# An antibody Fv against a Mor family transcriptional regulator

The target was a Mor family transcriptional regulator from Marichromatium: MTRQGVHWMELADTLEGLALQTLAPLLEREQALLAAEQIAIGLLERYRGAQLYVHSEAAIARRRRDRMIVEQHDGTVASARALAACYDIHEMHVYRIIARAQGRERADRRR

The starting Fv, numbered sequentially along each chain, was: VH: QVQLQQSGAELMKPGASVKISCKATGYDISYYPMEWVKQRPGHGLEWIGEIFIGFSKANYNEKFKGKATFTADTSSNTAYMQLSSLTSEDSAVYYCARTEFLGGLAIAYWGQGTSVTVSS VL: DIKMTQSPSSMYASLGERVTITCKASQDIYNYLSWFQQKPGKSPKTLIYRASRLYDGVPSRFSGSGSGQDYSLTISSLEYEDMGIYYCLQNFRRSETFGSGTKLEIK

A model of the two together, with the target as the first chain:
Amino acid sequence: MTRQGVHWMELADTLEGLALQTLAPLLEREQALLAAEQIAIGLLERYRGAQLYVHSEAAIARRRRDRMIVEQHDGTVASARALAACYDIHEMHVYRIIARAQGRERADRRR
Amino acid sequence: QVQLQQSGAELMKPGASVKISCKATGYDISYYPMEWVKQRPGHGLEWIGEIFIGFSKANYNEKFKGKATFTADTSSNTAYMQLSSLTSEDSAVYYCARTEFLGGLAIAYWGQGTSVTVSS
Amino acid sequence: DIKMTQSPSSMYASLGERVTITCKASQDIYNYLSWFQQKPGKSPKTLIYRASRLYDGVPSRFSGSGSGQDYSLTISSLEYEDMGIYYCLQNFRRSETFGSGTKLEIK
Repeated sequence: MTRQGVHWMELADTLEGLALQTLAPLLEREQALLAAEQIAIGLLERYRGAQLYVHSEAAIARRRRDRMIVEQHDGTVASARALAACYDIHEMHVYRIIARAQGRERADRRR
Repeated sequence: QVQLQQSGAELMKPGASVKISCKATGYDISYYPMEWVKQRPGHGLEWIGEIFIGFSKANYNEKFKGKATFTADTSSNTAYMQLSSLTSEDSAVYYCARTEFLGGLAIAYWGQGTSVTVSS
Repeated sequence: DIKMTQSPSSMYASLGERVTITCKASQDIYNYLSWFQQKPGKSPKTLIYRASRLYDGVPSRFSGSGSGQDYSLTISSLEYEDMGIYYCLQNFRRSETFGSGTKLEIK
């Protein structure tokens, strides 16, 4: 057991626990225990040998903010200013967020 | 820091009801089941049941159905167990405890216990 | 209901001695077995969960082992503070059931 970094065994234990927390009130005890174990094992088997990257809390918050900006922007300067004020960022940053999202959409379509 | 603080000792007459409280600090009781356990002198530990407070779902040991009733008040972060129709067999120390989901089931945090004495 | 047969019911041991307490389940419990310590006048304290996993803050001289129906708690080198009553618990099925307890006293 290490104190730093996420050991694969700690990740599996955490996932199993989260699954069981949800399933235990919904299923018979044995079924909940089995299902939670299978979910945890299934995730680890799917990513065997892979490197997992877990975003920081700040990165997750920025991603949520950016998604909301893209969803709420209506194409007008007024909406960009309102969003900039709402999230306390520069208006130009709002346009960069929107442009980045449009670039991702174009790349996904070409695949 | 998780703590479970139970209500104080009760001296009761046969046939009465008693309600034991278990106030949680350091976490939200809506997200973890609360376990209830009976300990009679010389008889060890006995599982009464559990409540999944966020789902309003209780599971009782068949032996205690009709005897014990679990409730909770999420605004005060407090769980309750009521024992009805008390007899001398209900004289015991009663614990609340919280299960953790750590790749399995671990009863991790225990209240200090509530002594109930039913006079004969 | 799953019956837990715990033995011995009581024992005396010397400081530094290896101590083993056992629990037998009436059916397979798939390692969903916990061990608790209770000192006089105190609440139970969790030592081991899922048969062999040491709970945080528990001294490493405690270990759990077993599978199927047969489980053990071992104290590798008994210390004075280990005196008390030990219980196992199966939580594989409702109703959860405890062993009858083992009182451990130091000579």

All structures and binding effects described here were predicted by computation, and none was measured.

## The surroundings of target P25 and R29

Step 1 swapped E to A at VH position 50 and G to Y at VH position 104. With these applied, predicted binding went down. VH E50 had formed a salt bridge with target R29, while VH G104 had only grazed target L20. The variant could not be placed with confidence, so a lost charge pair and crowding by the new ring remained only possible causes.

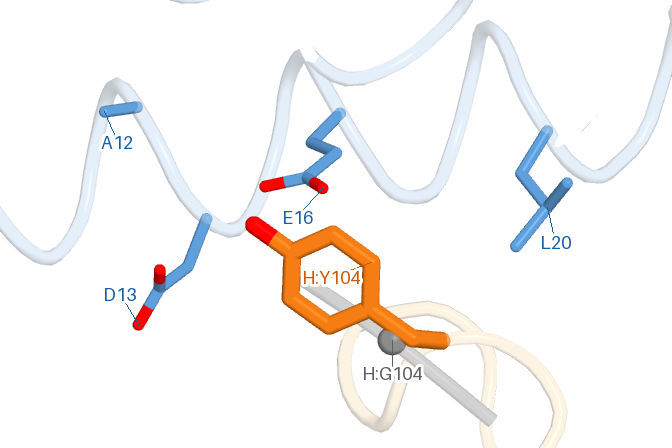
G to Y at VH position 104, overlaid on the earlier pose, with the old side chain gray, the new one orange and target A12, D13, E16 and L20 blue. Here and below, any dashes link polar atoms that lie close in one sampled model; the text goes by what most predictions agree on, which may be fewer bonds.

Step 2 swapped F to H at VH position 55, L to N at VH position 102 and R to K at VL position 93: predicted binding rose greatly, and this became the current lead. VH H55 kept target P25 but released L26, VH N102 stayed peripheral, and VL K93 lay against target E30 without the former salt bridge. VL Y30 reached target L34, and VL F92 shifted from target L33 to L34, gaining a backbone hydrogen bond with E30. VH Y31 lost its bond to target Q21. Closer seating of VL may have explained the gain, though no single swap could be credited.

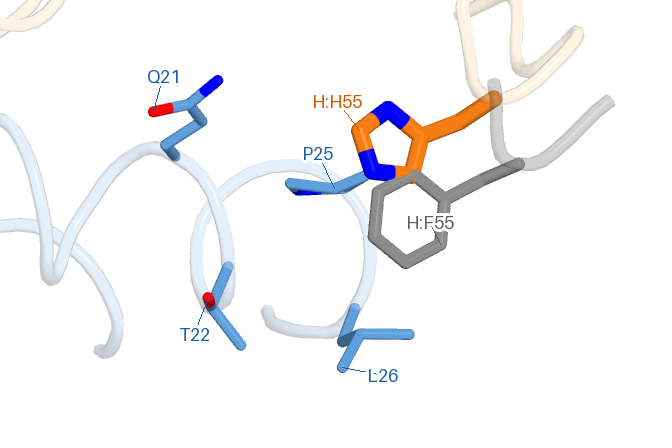
F to H at VH position 55, beside target Q21, T22, P25 and L26.

The step 3 variant, Y to S at VH position 31 and R to L at VL position 94, had higher predicted affinity and became the current lead. VH S31 gave up a marginal contact with target Q21. VL R94 had hydrogen-bonded to the backbone of target A24 and L27, but held its positive charge near target R29. Leucine still packed against R29, so relief of repulsion was a plausible contributor. VH K57 also gained packing against target P25.

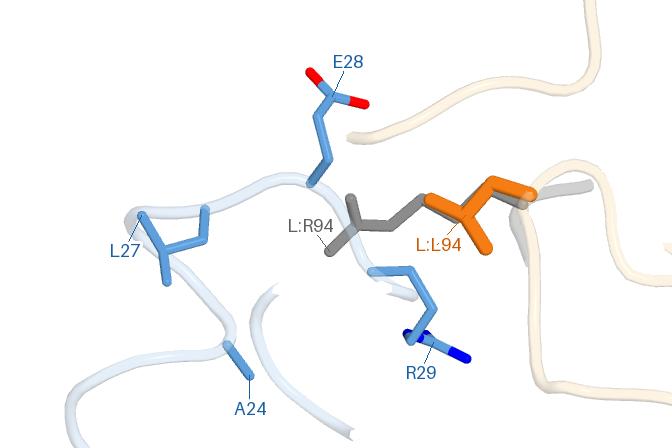
R to L at VL position 94, beside target A24, L27, E28 and R29.

As for step 4, K to E at VH position 57 and L to G at VH position 105, predicted binding suffered. The lysine had donated a hydrogen bond to the backbone of target P25, which glutamate could not do, and glycine lacked the side chain that had rested on target R29. VH F52 also left target A24 and P25. New hydrogen bonds from VL Y32 apparently did not compensate.

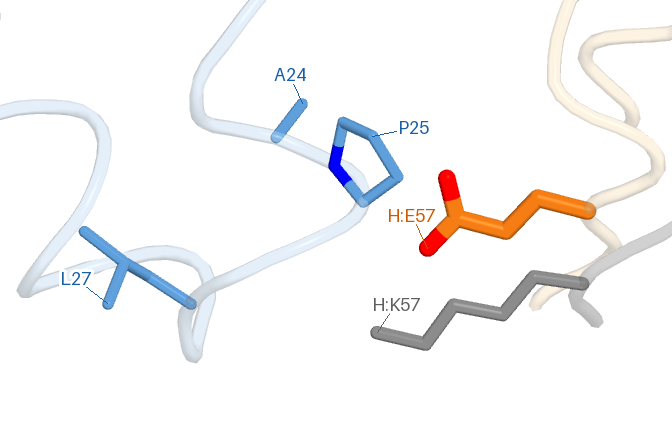
K to E at VH position 57, beside target A24, P25 and L27.

Step 5 brought F to W at VH position 52 and G to M at VH position 103. The pair helped predicted binding and was carried into the current lead. The larger ring covered the same target A24 and P25, and the methionine made no lasting contact. Elsewhere, VH L105 met target L20, VL Y32 hydrogen-bonded to target E16 and VL R53 met target M9, while VH K57 lost its packing on target P25. The benefit may therefore have been indirect.

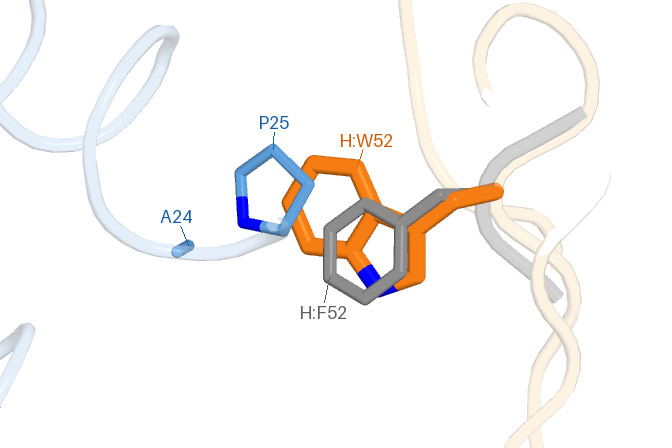
F to W at VH position 52, beside target A24 and P25.

## The patches at target L34 and L20

The step 6 swaps, K to G at VH position 57 and F to P at VL position 92, were predicted to leave the Fv less able to bind. Glycine lost the hydrogen bond to target P25, and VH W52 slipped off that residue. VL P92 preserved the backbone bond to target E30 but not the aromatic packing on E30 and L34. Either loss could have outweighed the new contacts from VL Y30 and Y32.

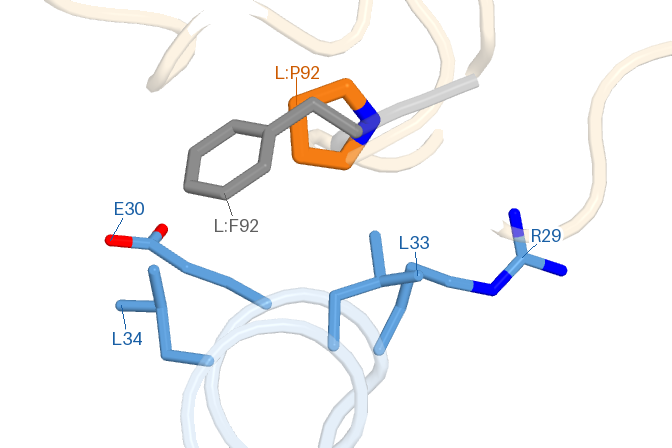
F to P at VL position 92, beside target R29, E30, L33 and L34.

When step 7 applied G to L at VH position 104, Y to D at VL position 32 and R to N at VL position 53, predicted binding went down. VH L104 gained packing on target E16 and L20. However, VL D32 lost the bond to target E16 and most contact with L33, VL N53 abandoned target M9 and D13, and VL R50 lost its bridges to target E16 and E37. Making VL more negative probably suited this acidic surface poorly.

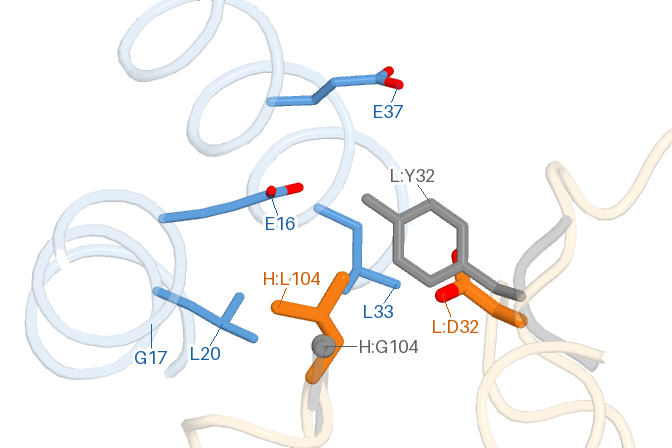
G to L at VH position 104 and Y to D at VL position 32, among target E16, G17, L20, L33 and E37.

Step 8 swapped F to I at VH position 101 and F to Y at VL position 92: predicted binding fell below the current lead. VH F101 had spanned target G17, L20 and Q21, whereas the smaller isoleucine missed L20. VL Y92 still lay on target E30, but without the backbone bond or the L34 contact. VL Y30 also left target L34 and VL R50 left target E37, losses that new contacts at target Q21 seemingly did not offset.

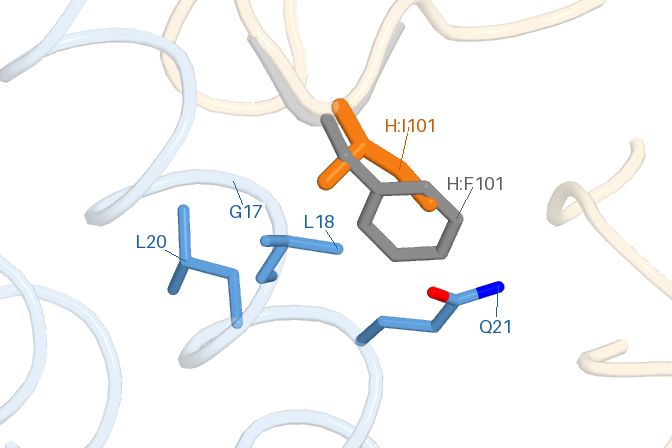
F to I at VH position 101, beside target G17, L18, L20 and Q21.

The step 9 variant, W to F at VH position 52, N to D at VH position 102 and K to R at VL position 93, had predicted affinity similar to the current lead and was not retained. VH F52 still covered target A24 and P25, and VH D102 remained peripheral. VL R93 regained its salt bridge to target E30, while VL Y32 lost its bond to target E16. These effects may have cancelled, or each may have been small.

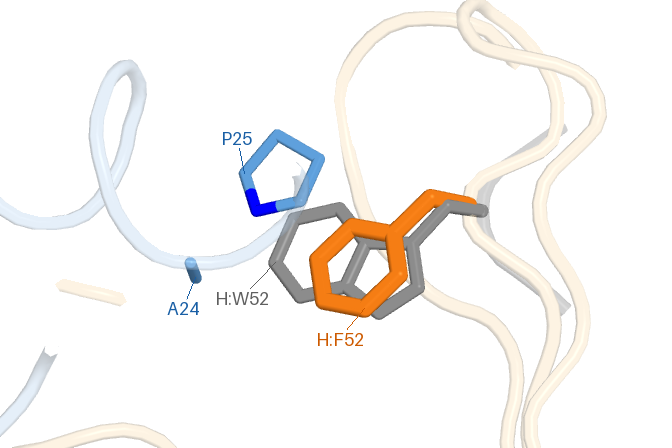
W to F at VH position 52, beside target A24 and P25.

In the case of step 10, K to P at VH position 57, G to K at VH position 104 and F to Y at VL position 92, predicted binding suffered. This time VL Y92 kept the phenylalanine's contacts, and VH K104 added a salt bridge to target D13 and packing on E16 and L20. The cost perhaps lay elsewhere: VH P57 lost the bond to target P25, VH H55 left that proline, VH W52 left target A24, and VL Y32 lost its bond to target E16.

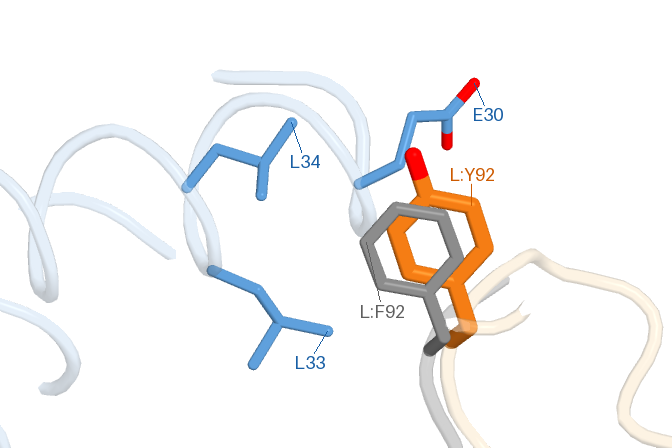
F to Y at VL position 92, beside target E30, L33 and L34.

Step 11 brought K to D at VH position 57 and F to Q at VH position 101. Together they hurt predicted binding. Aspartate lost the backbone bond to target P25, from which VH W52 also withdrew. Glutamine kept target G17 and hydrogen-bonded to Q21 but missed L20. Although VH H55 also engaged target Q21, these polar gains seemed a poor exchange.

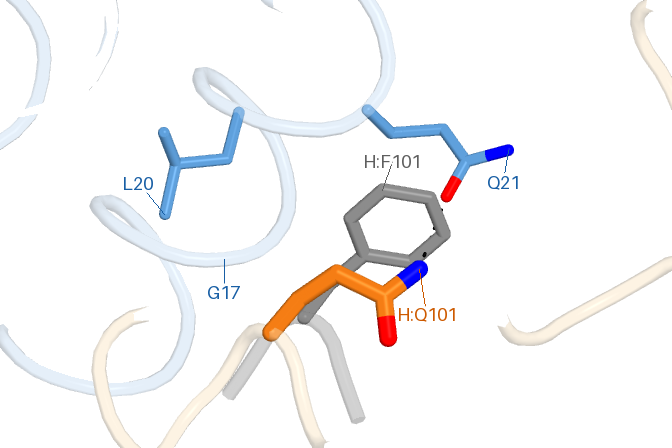
F to Q at VH position 101, beside target G17, L20 and Q21.

## The rim and center of the site

The step 12 swaps, G to K at VH position 54, H to Y at VH position 55 and S to P at VL position 95, were predicted to leave the Fv about as able to bind, and the current lead stood. Tyrosine rested on target P25 as histidine had. The other two positions made no stable target contact before or after, which probably explained their tolerance.

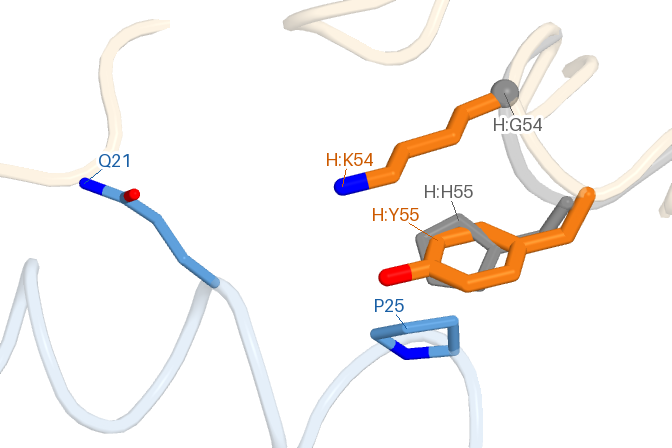
H to Y at VH position 55 and G to K at VH position 54, near target Q21 and P25.

When step 13 applied F to T at VH position 101 and E to L at VL position 96, predicted binding went down. Threonine reached target G17 and Q21 but not L20, and neutral leucine could not replace the salt bridge from VL E96 to target R29. Nonpolar cover and a charge pair were lost together, so their costs could not be separated.

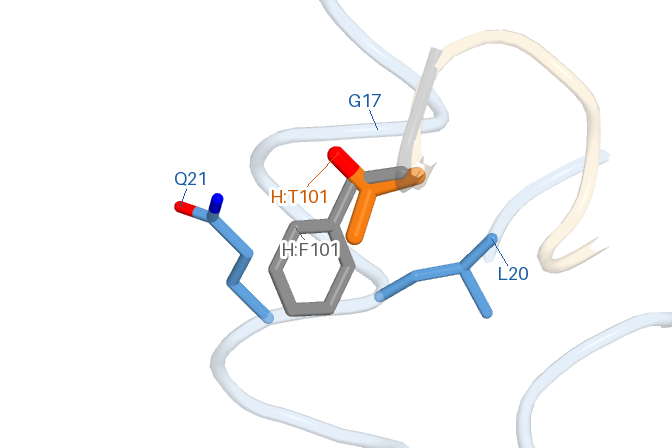
F to T at VH position 101, beside target G17, L20 and Q21.

## The acidic surface at target D13, E16 and E37

Step 14 swapped Y to L at VL position 32, R to S at VL position 53 and L to I at VL position 94: predicted binding fell below the current lead. VL L32 kept target L33 but could not hydrogen-bond to E16, and VL S53 lost target M9 and D13. VL I94 still touched target R29. VL R50 switched from target E37 to D13, and VL F92 lost its backbone bond to target E30. The missing polar links seemed the likeliest cause.

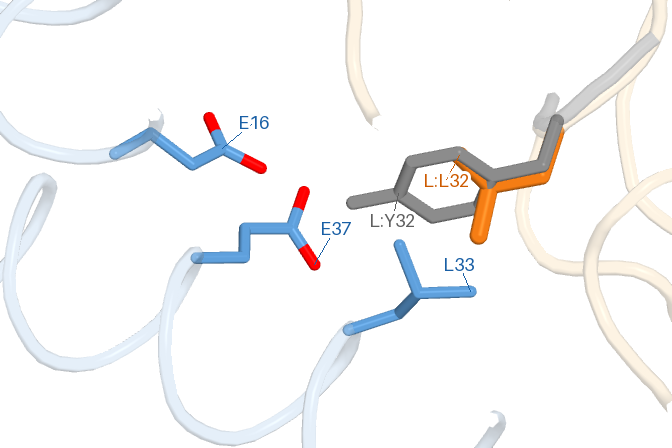
Y to L at VL position 32, beside target E16, L33 and E37.

The step 15 variant, K to E at VH position 57, Y to F at VL position 32 and R to I at VL position 50, had lower predicted affinity than the current lead. VL F32 retained target L33 but lacked the hydroxyl for E16, and VL I50 forfeited the bridges to target E16 and E37. VH E57 again lost the bond to target P25, so both chains gave up polar anchors.

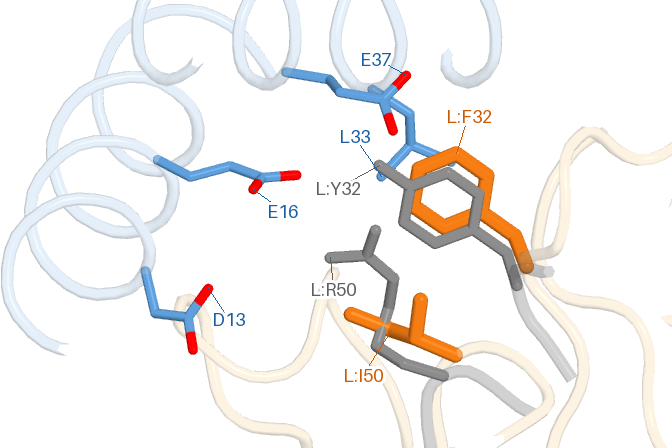
Y to F at VL position 32 and R to I at VL position 50, among target D13, E16, L33 and E37.

As for step 16, L to F at VH position 105, Y to N at VL position 32 and R to T at VL position 50, predicted binding suffered. Despite its size, VH F105 kept target R29 and lost L20. VL N32 lost target E16 and scarcely reached L33, while VL T50 replaced neither salt bridge. Short, neutral polar groups apparently lacked the reach and charge this surface favored.

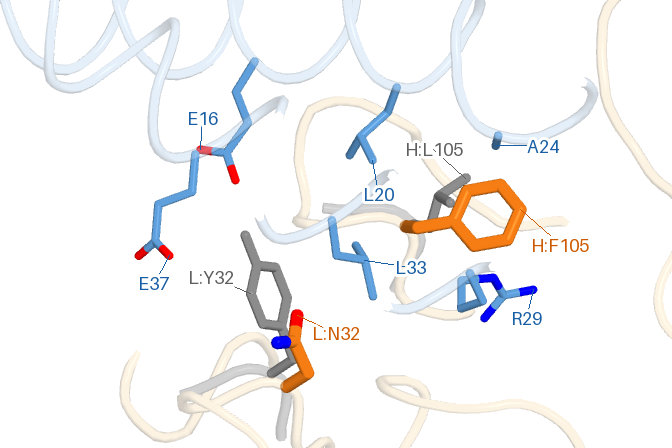
L to F at VH position 105 and Y to N at VL position 32, among target E16, L20, R29, L33 and E37.

## Side chains facing target L20, R29 and L34

Step 17 brought F to Y at VH position 101 and Y to F at VL position 30. They left predicted binding about the same and were not carried forward. VH Y101 still spanned target G17, L20 and Q21, and VL F30 still met target L34. At both positions the ring seemed to matter more than the hydroxyl.

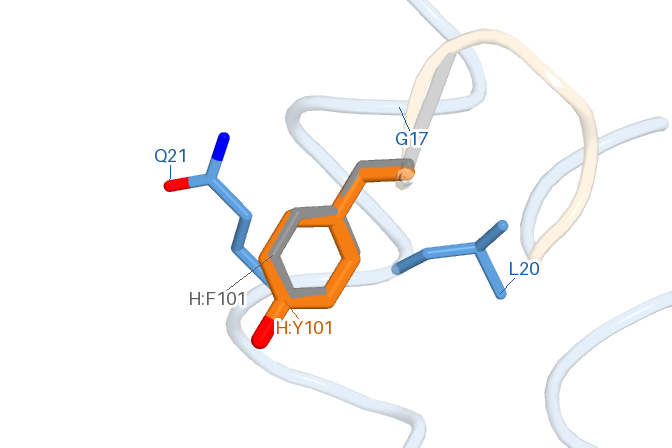
F to Y at VH position 101, beside target G17, L20 and Q21.

The step 18 swaps, L to E at VH position 105 and L to P at VL position 94, were predicted to leave the Fv less able to bind. Glutamate kept target L20 and gained a salt bridge to R29, which the proline also touched. Yet VL F92 lost its backbone bond to target E30, and VL R53 left target M9. Partial burial of a charge, or a loop constrained by proline, may have outweighed the new bridge.

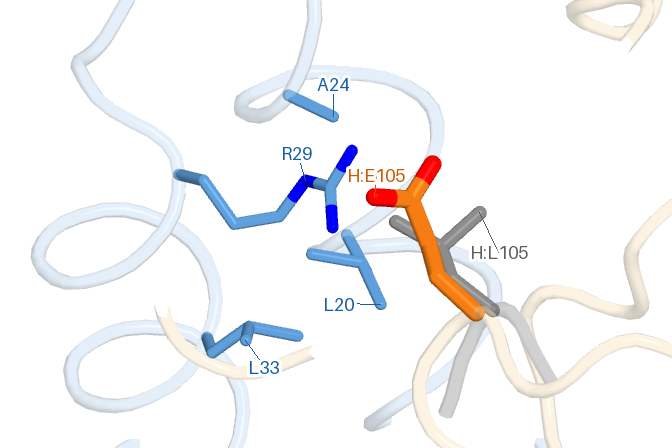
L to E at VH position 105, beside target L20, A24, R29 and L33.

## The whole interface

The best design came from step 5 and included the swaps of steps 2 and 3. It had a confidently modelled interface and was predicted to bind far better than the start.

Its sequence was: VH: QVQLQQSGAELMKPGASVKISCKATGYDISSYPMEWVKQRPGHGLEWIGEIWIGHSKANYNEKFKGKATFTADTSSNTAYMQLSSLTSEDSAVYYCARTEFNMGLAIAYWGQGTSVTVSS VL: DIKMTQSPSSMYASLGERVTITCKASQDIYNYLSWFQQKPGKSPKTLIYRASRLYDGVPSRFSGSGSGQDYSLTISSLEYEDMGIYYCLQNFKLSETFGSGTKLEIK

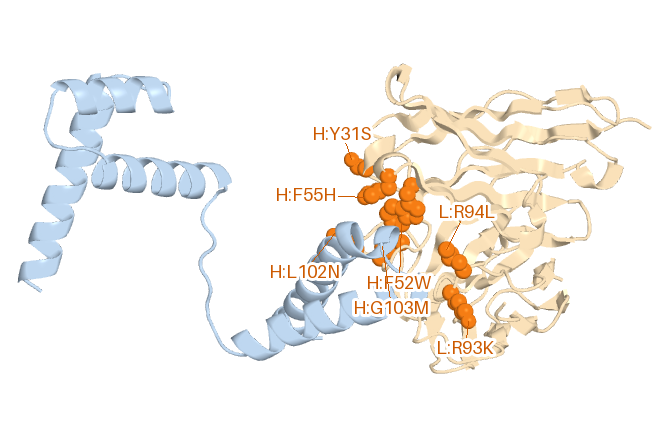
The final complex, with the target pale blue, the binder pale orange and the side chains that differ from the start as orange spheres.

Because swaps always came in groups, the preferences of single positions remained inferences. The predictions favored complementary charges: VL R50 and R53 facing target D13, E16 and E37, and VH E50 and VL E96 facing target R29, with uncharged VL L94 alongside. They also favored hydrogen-bond donors with reach, namely VH K57 for the backbone of target P25 and VL Y32 for target E16.

For packing, they favored F or Y at VH position 101 across target G17, L20 and Q21, leucine at VH position 105 between target L20 and R29, rings at VH positions 52 and 55 against target P25, and VL F92 with a ring at VL position 30 against target L34. They disfavored variants that removed the polar anchors, made VH position 101 nonaromatic or enlarged VH G104, even when a new contact or salt bridge appeared in exchange.